A protein surface that mixes nonpolar side chains with charged groups and exposed backbone poses a double problem: a binder must shield the greasy parts from water while supplying partners for the polar groups it buries. The target here was the HigA-family addiction module antidote protein from Photorhabdus, possibly a single domain of it, and the binder was an 82-residue miniprotein.

Target sequence: MRQAIVSHPGVMVSNMLEDLGVGVRQFAKNIGVTPATVSRFLSGKTALTPALAIQLSAALGSNPAFWMRLQTNYDLR

Starting binder: EEPEPYSAKEAAEIAKEAGIPLPSNRVQFYAFLSEITEPVRRKDGRLVARIRASRSELIELLAKAPKNDDDLNAYLDDLFSQ

All structures and outcomes came from computation, and no affinity was measured. Each step applied substitutions to the baseline, the best design up to that point. The starting binder could not be placed reliably on the target, so its contacts were unknown.

## Step 1: Q28R and G45I

Q28R added a positive charge to the binder's second helix, and G45I put a branched side chain in its third strand. Neither original residue had assignable contacts. The variant ranked worse. Its position on the target was also uncertain, leaving the loss unexplained.

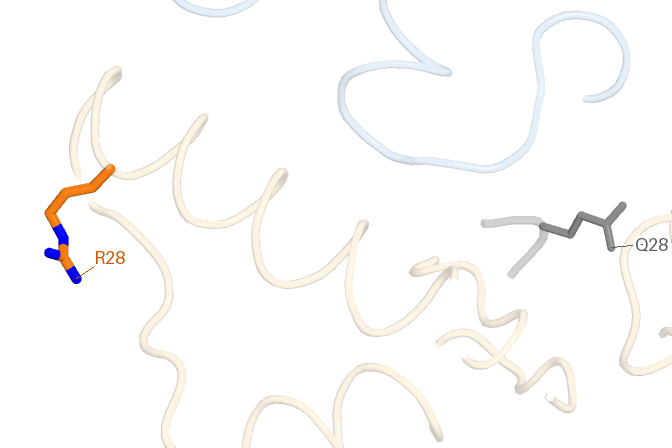
Q28R, with no target residue near enough to draw; close-ups show old side chains in gray, new ones in orange and target residues in blue. These views use one predicted model apiece and draw its polar contacts as dashes; the text counts only contacts that most of the models share.

## Step 2: Y30D and A31Y

In the second helix, Y30D exchanged an aromatic ring for a carboxylate, while A31Y placed a ring next door. The old partners were unknown. The calculation disfavored the pair, and no dependable binding mode emerged to show why.

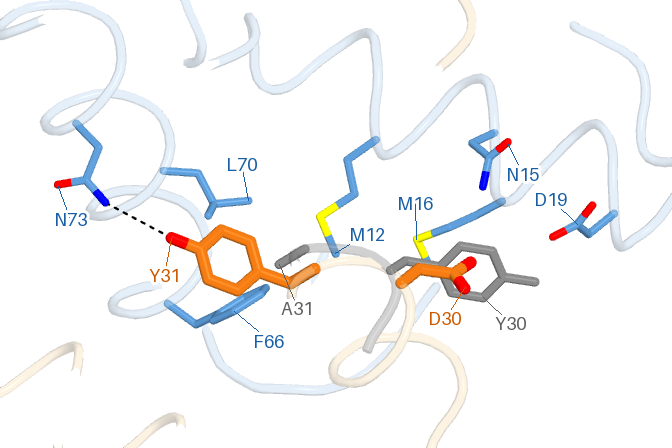
Y30D and A31Y with target residues Met12, Asn15, Met16, Asp19, Phe66, Leu70 and Asn73.

## Step 3: V27G and Y30R

V27G and Y30R replaced two hydrophobic helix residues, whose contacts were still undefined. The result was a predicted loss. The complex remained unresolved, although glycine generally destabilizes helices and may have done so here.

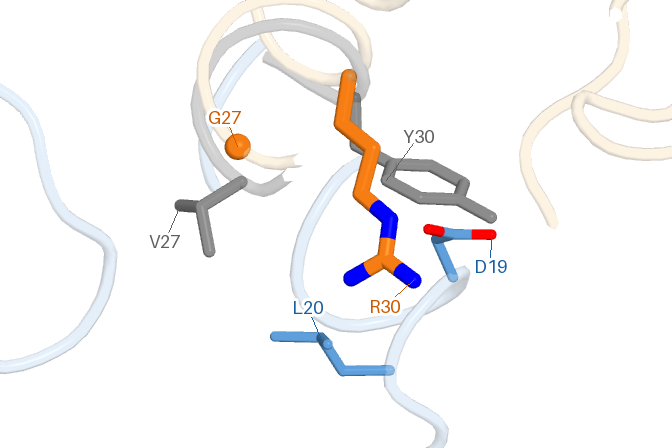
V27G and Y30R with target residues Asp19 and Leu20, the old binder overlaid on the new pose.

## Step 4: G45E and F80L

G45E put an acid in the third strand, and F80L removed an aromatic ring from the last helix. Neither position had an established partner. This design underperformed in silico, with no trustworthy placement from which to infer a cause.

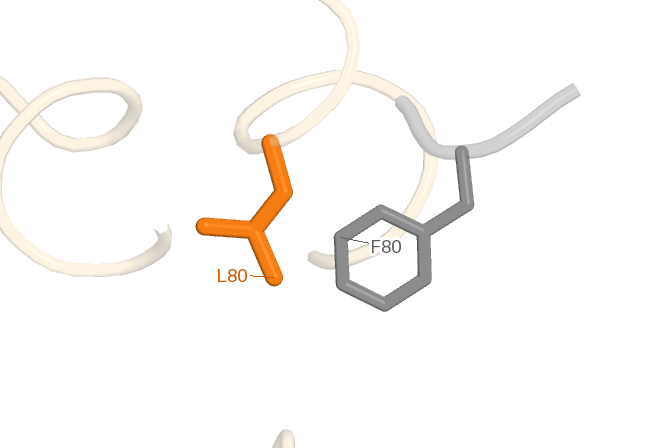
F80L, the old binder overlaid on the new pose, with no target residue in range.

## Step 5: R26K and I36V

R26K kept a positive charge in the second helix, and I36V shortened a loop residue, both at positions without known contacts. The ranking was essentially unchanged. Neither new residue touched the target consistently, and the starting design remained the baseline.

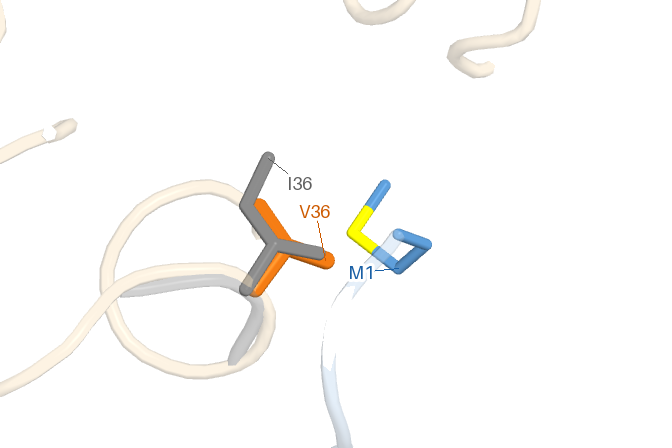
I36V with target residue Met1.

## Step 6: P39K and G45F

P39K replaced a rigid loop proline with a flexible cation, and G45F added a ring to the third strand. The original contacts could not be assigned. The pair was predicted to weaken binding. The variant's docking was too uncertain to suggest a reason.

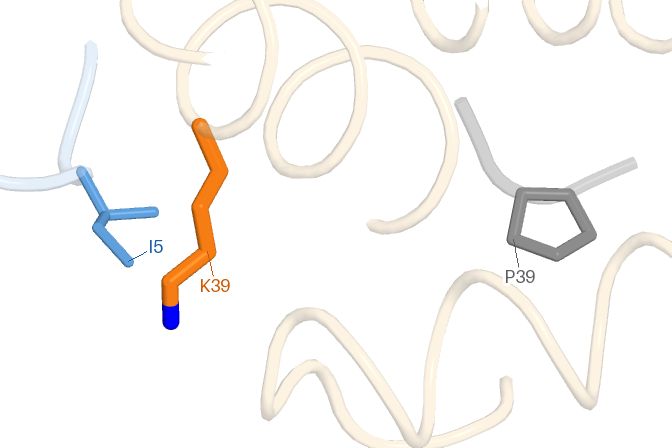
P39K with target residue Ile5, the old binder overlaid on the new pose.

## Step 7: I20V and E35H

I20V trimmed a loop residue, and E35H replaced an acid at the end of the second helix with an imidazole. Neither old residue had defined partners. The variant outperformed the baseline in silico by a wide margin, and both substitutions were carried forward.

A defined interface appeared. Binder His35 formed a main-chain hydrogen bond with target Ile5 and lay against target Val6 and Ser7, while binder Val20 made no persistent contact. A largely neutral ring plausibly suited this uncharged loop better than a carboxylate, although the substitutions were not tested separately.

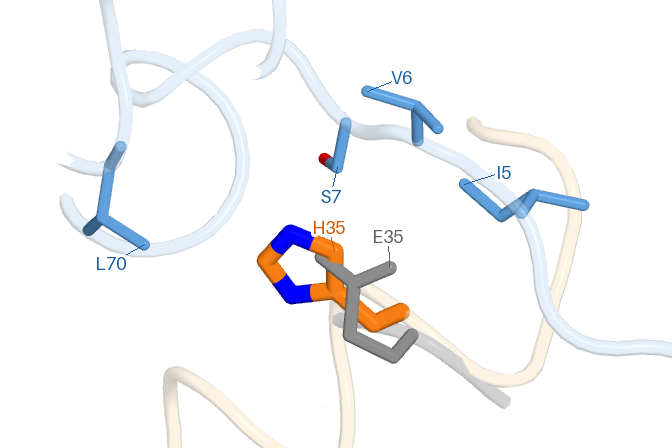
E35H with target residues Ile5, Val6, Ser7 and Leu70.

## Step 8: Y30L and L47I

Y30L removed a tyrosine that rested on target Met12, Asn15, Met16 and Asp19 and hydrogen-bonded to Asp19. L47I altered a third-strand leucine that touched target Val11 and Ser43, its backbone bonding to target Ser14 and Leu42.

A large predicted loss followed, and the binder could no longer be placed reliably. Leucine lacks tyrosine's hydroxyl and isoleucine branches closer to the backbone than leucine, so either could have spoiled the fit.

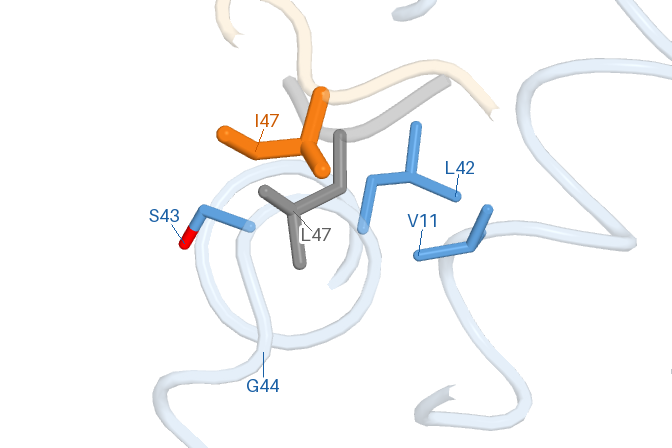
L47I with target residues Val11, Leu42, Ser43 and Gly44.

## Step 9: H35R and R46S

H35R replaced the histidine lying along target Ile5 to Ser7. R46S shortened a third-strand arginine that touched target Leu42 and hydrogen-bonded to the backbone of target Ser14. The design ranked far worse.

Binder Arg35 only grazed target Ala4 and Ile5, and binder Ser46 kept the Leu42 contact without the hydrogen bond. Binder Lys9 also lost target Asp19, and binder Ser34 lost target Val11, suggesting that the interface had loosened broadly.

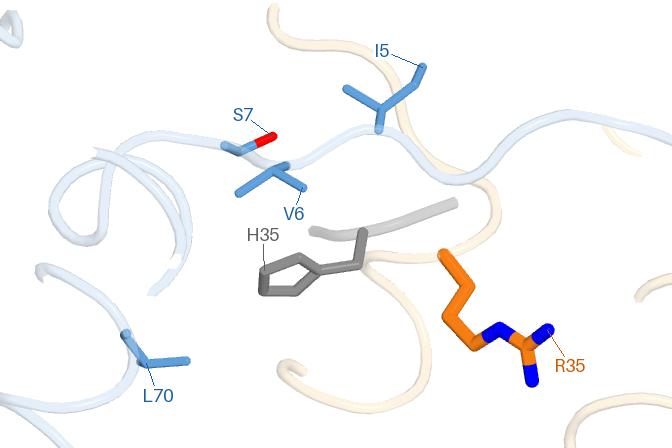
H35R with target residues Ile5, Val6, Ser7 and Leu70.

## Step 10: S34A and L47E

S34A removed the hydroxyl from a helix residue that touched target Val11 and Met12 and bonded through its backbone to target Ser7. L47E put an acid in place of the leucine beside Val11. The calculation strongly disfavored the pair.

Binder Ala34 retained Ser7 and Met12 but not Val11, and binder Glu47 had no lasting contact. Binder Pro39 also left Val11, while binder Arg41 and Arg42 lost their bonds to target Ser43 and Glu18. The cost of burying a charge beside valine may have displaced this region.

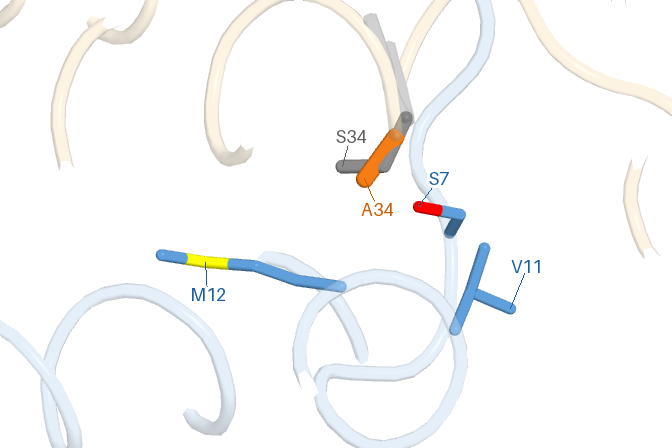
S34A with target residues Ser7, Val11 and Met12.

## Step 11: R41L and G45A

R41L removed a second-strand arginine that hydrogen-bonded to the backbone of target Ser43. G45A added a methyl to a glycine whose own backbone bonded to the same serine. Binding was predicted to weaken sharply, and the pose became uncertain. Leucine's side chain cannot donate a hydrogen bond, and alanine may have strained a conformation accessible to glycine.

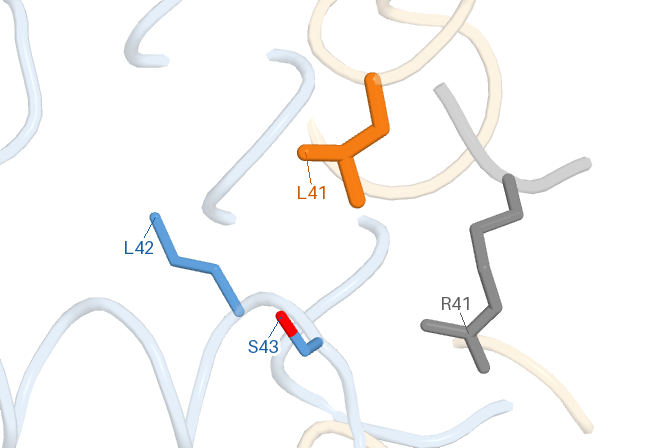
R41L with target residues Leu42 and Ser43, the variant overlaid on the earlier pose.

## Step 12: Q28I and F80Q

Q28I changed a helix residue with no consistent target contact. F80Q replaced a ring that lay against target Val6 and Asn73 with an amide. This produced a predicted gain, and the variant became the baseline.

Binder Ile28 stayed clear of the target, binder Gln80 kept only Asn73, and binder Arg46 gained target Val24. An amide may have suited the polar asparagine, but the contacts did not clearly explain the gain.

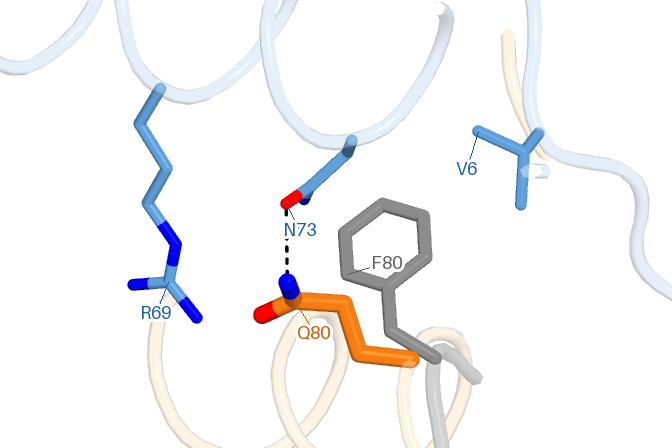
F80Q with target residues Val6, Arg69 and Asn73.

## Step 13: P39L and I51A

P39L replaced the loop proline touching target Val11, and I51A truncated a fourth-strand isoleucine that just brushed target Arg2. The variant underperformed heavily in silico and had no reliable placement. Proline may have held the loop in shape, or isoleucine may have supported the binder's fold.

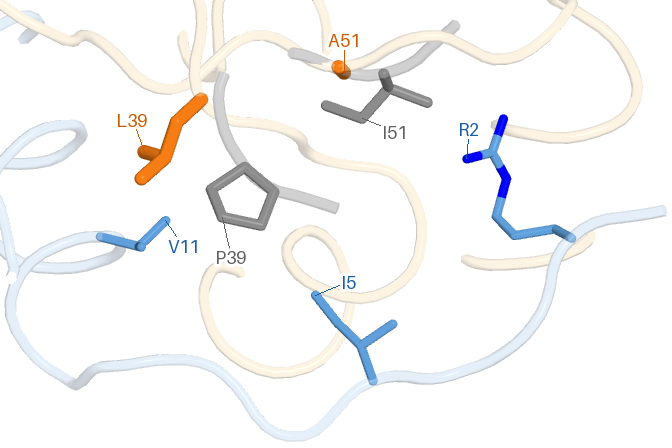
P39L and I51A with target residues Arg2, Ile5 and Val11, the variant overlaid on the earlier pose.

## Step 14: E4R and D69E

E4R reversed a charge in the first strand, and D69E lengthened an acid in the last helix. Neither old residue engaged the target consistently. The calculation favored the pair, and both were retained.

Binder Arg4 remained outside the interface, but binder Glu69 reached target Phe66, probably helped by its extra methylene. Binder Leu79 gained target Val6 as binder Leu76 lost target Leu70. The last helix may have settled better, though a contribution from the charge reversal could not be excluded.

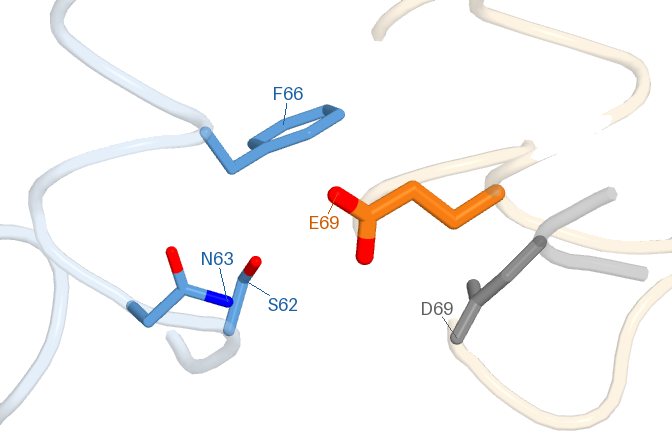
D69E with target residues Ser62, Asn63 and Phe66.

## Step 15: A31L and H35I

A31L enlarged an alanine touching target Met12. H35I replaced the histidine along target Ile5 to Ser7, which in this baseline also hydrogen-bonded to the Ser7 backbone. The outcome was a large predicted loss.

Binder Leu31 additionally reached target Phe66 and Leu70, but binder Ile35 kept only the main-chain bond to Ile5. Despite small gains along the last helix, binder Lys9, Arg26 and Val27 lost contact with target Asp19, Met16 and Ser62, respectively. Extra bulk may have shifted the second helix, while isoleucine could not reproduce histidine's polar interaction.

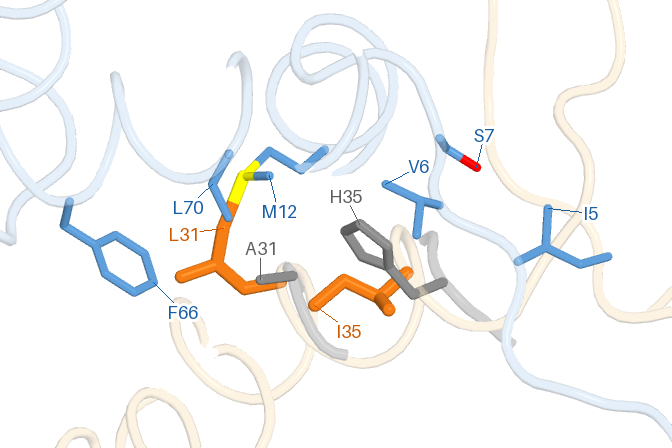
A31L and H35I with target residues Ile5, Val6, Ser7, Met12, Phe66 and Leu70.

## Step 16: Y30R and A31R

Y30R and A31R put cations in place of the tyrosine spanning target Met12 to Asp19 and the alanine on Met12. The design ranked much worse.

The binder moved to a different pose. Its Arg30 touched target Leu20 and Gly21, while its Arg31 met target Gln26, hydrogen-bonded to target Asn30 and approached the like charge of target Lys29. The methionine-rich patch probably could not accommodate the arginines.

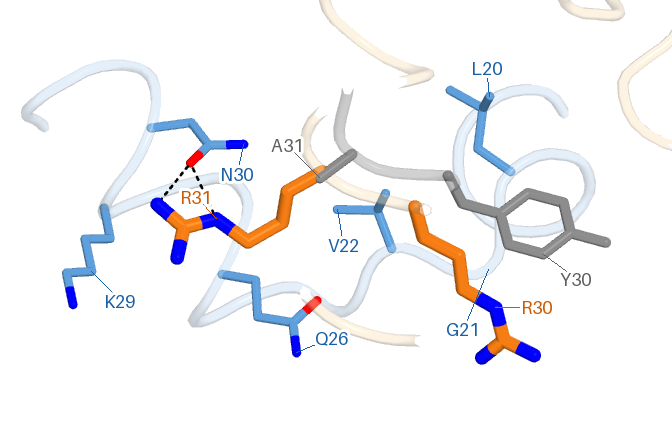
Y30R and A31R with target residues Leu20, Gly21, Val22, Gln26, Lys29 and Asn30, the old binder overlaid on the new pose.

## Step 17: R50L and Q80N

R50L removed a loop arginine salt-bridged to target Glu18. Q80N shortened a glutamine that touched target Asn73 and, in this baseline, hydrogen-bonded to its backbone. The calculation rated the variant about level, so the baseline stood.

Binder Leu50 made no stable contact, but binder Arg46 left target Val24 and took over the Glu18 salt bridge. Binder Asn80 kept the glutamine's interactions and also bonded to the Asn73 side chain. These compensations probably offset the missing arginine.

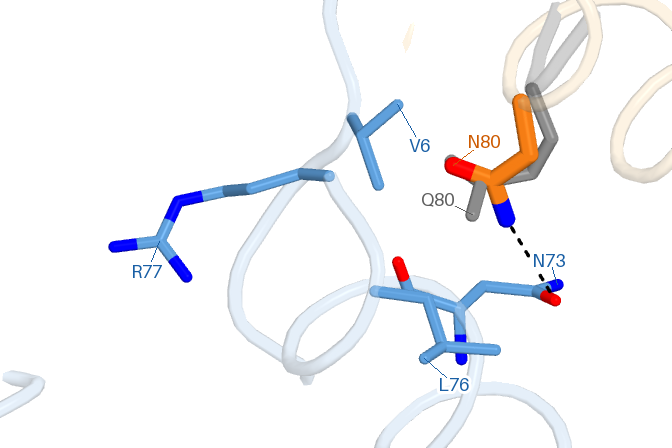
Q80N with target residues Val6, Asn73, Leu76 and Arg77.

## Step 18: Y30P and L47F

Y30P put proline in the helix where tyrosine bonded to target Asp19, and L47F enlarged the leucine against target Val11 and Ser43. The pair was predicted to weaken binding greatly.

Binder Pro30 touched only target Met12 and Met16, and binder Phe47 disengaged. Binder Arg26 moved from Met16 to target Ala59 and Leu60, and binder Lys9 lost Asp19. Proline likely distorted the helix, and the phenyl ring may have been too large for leucine's place.

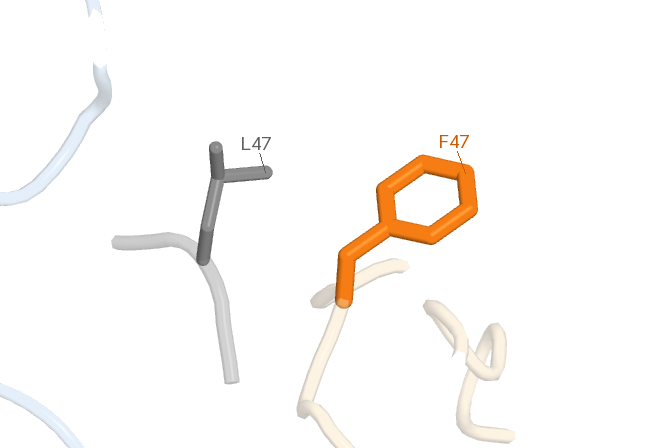
L47F, the old binder overlaid on the new pose, with no target residue in range.

## Step 19: N73Y and Q80D

In the binder's last helix, N73Y enlarged an asparagine touching target Arg69, and Q80D replaced the glutamine bonded to the backbone of target Asn73. The variant was strongly disfavored by the calculation.

Binder Tyr73 added target Phe66, and binder Val27 gained target Met12. Binder Asp80 stayed beside target Asn73 without the hydrogen bond, as expected if an amide donor was needed. Binder Lys9, Arg26 and Ile36 lost contact with target Asp19, Met16 and Arg2, respectively, suggesting a wider shift.

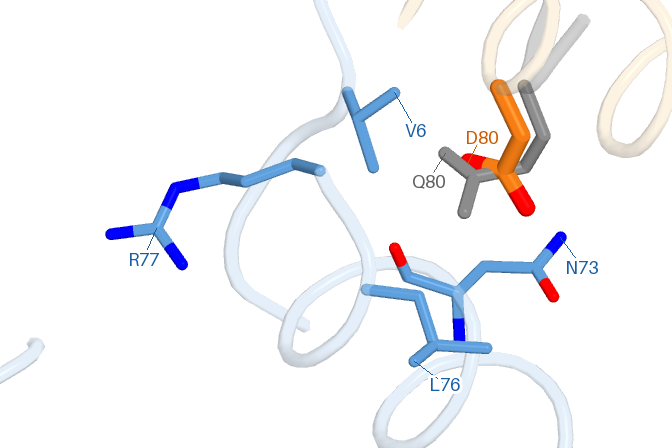
Q80D with target residues Val6, Asn73, Leu76 and Arg77.

## The resulting design

The best design came from step 14 and carried E4R, I20V, Q28I, E35H, D69E and F80Q. It ranked far better than the start, with a confidently predicted interface.

Final binder: EEPRPYSAKEAAEIAKEAGVPLPSNRVIFYAFLSHITEPVRRKDGRLVARIRASRSELIELLAKAPKNEDDLNAYLDDLQSQ

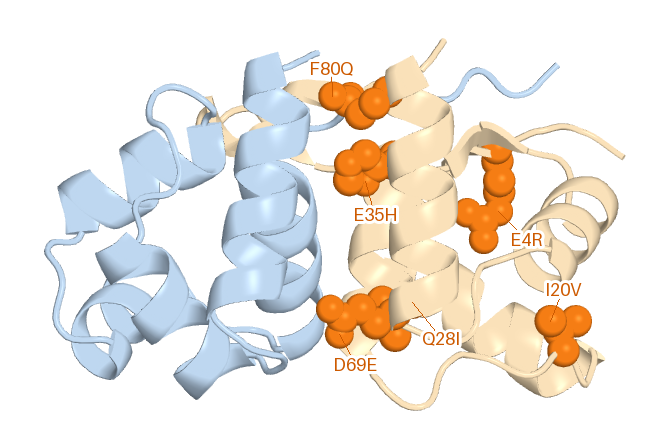
The final complex, with the target in pale blue, the binder in pale orange and side chains that differ from the start as orange spheres.

## What the target wants

Because substitutions came in pairs, preferences at single positions remained inferences. On the binder's second helix, the predictions favored His35 along target Ile5 to Ser7, and Tyr30 covering target Met12 and Met16 while bonding to Asp19. Both offered a ring with a polar group. Between them, they favored small side chains, binder Ala31 and Ser34, against target Met12.

In the neighboring loop and strands, the predictions favored binder Pro39 and Leu47 against target Val11, with binder Arg41 and Gly45 bonding to target Ser43. Target Glu18 was paired with binder Arg42 and Arg50, although binder Arg46 could apparently stand in for the latter. On the last helix, the preferred designs had binder Glu69 reaching target Phe66 and an amide at position 80 beside target Asn73.

The calculation disfavored every design that replaced binder Tyr30, His35 or Leu47, enlarged Ala31, or gave position 45 a side chain. Added hydrophobic contacts brought no predicted gain when the established hydrogen bonds and packing were lost alongside them.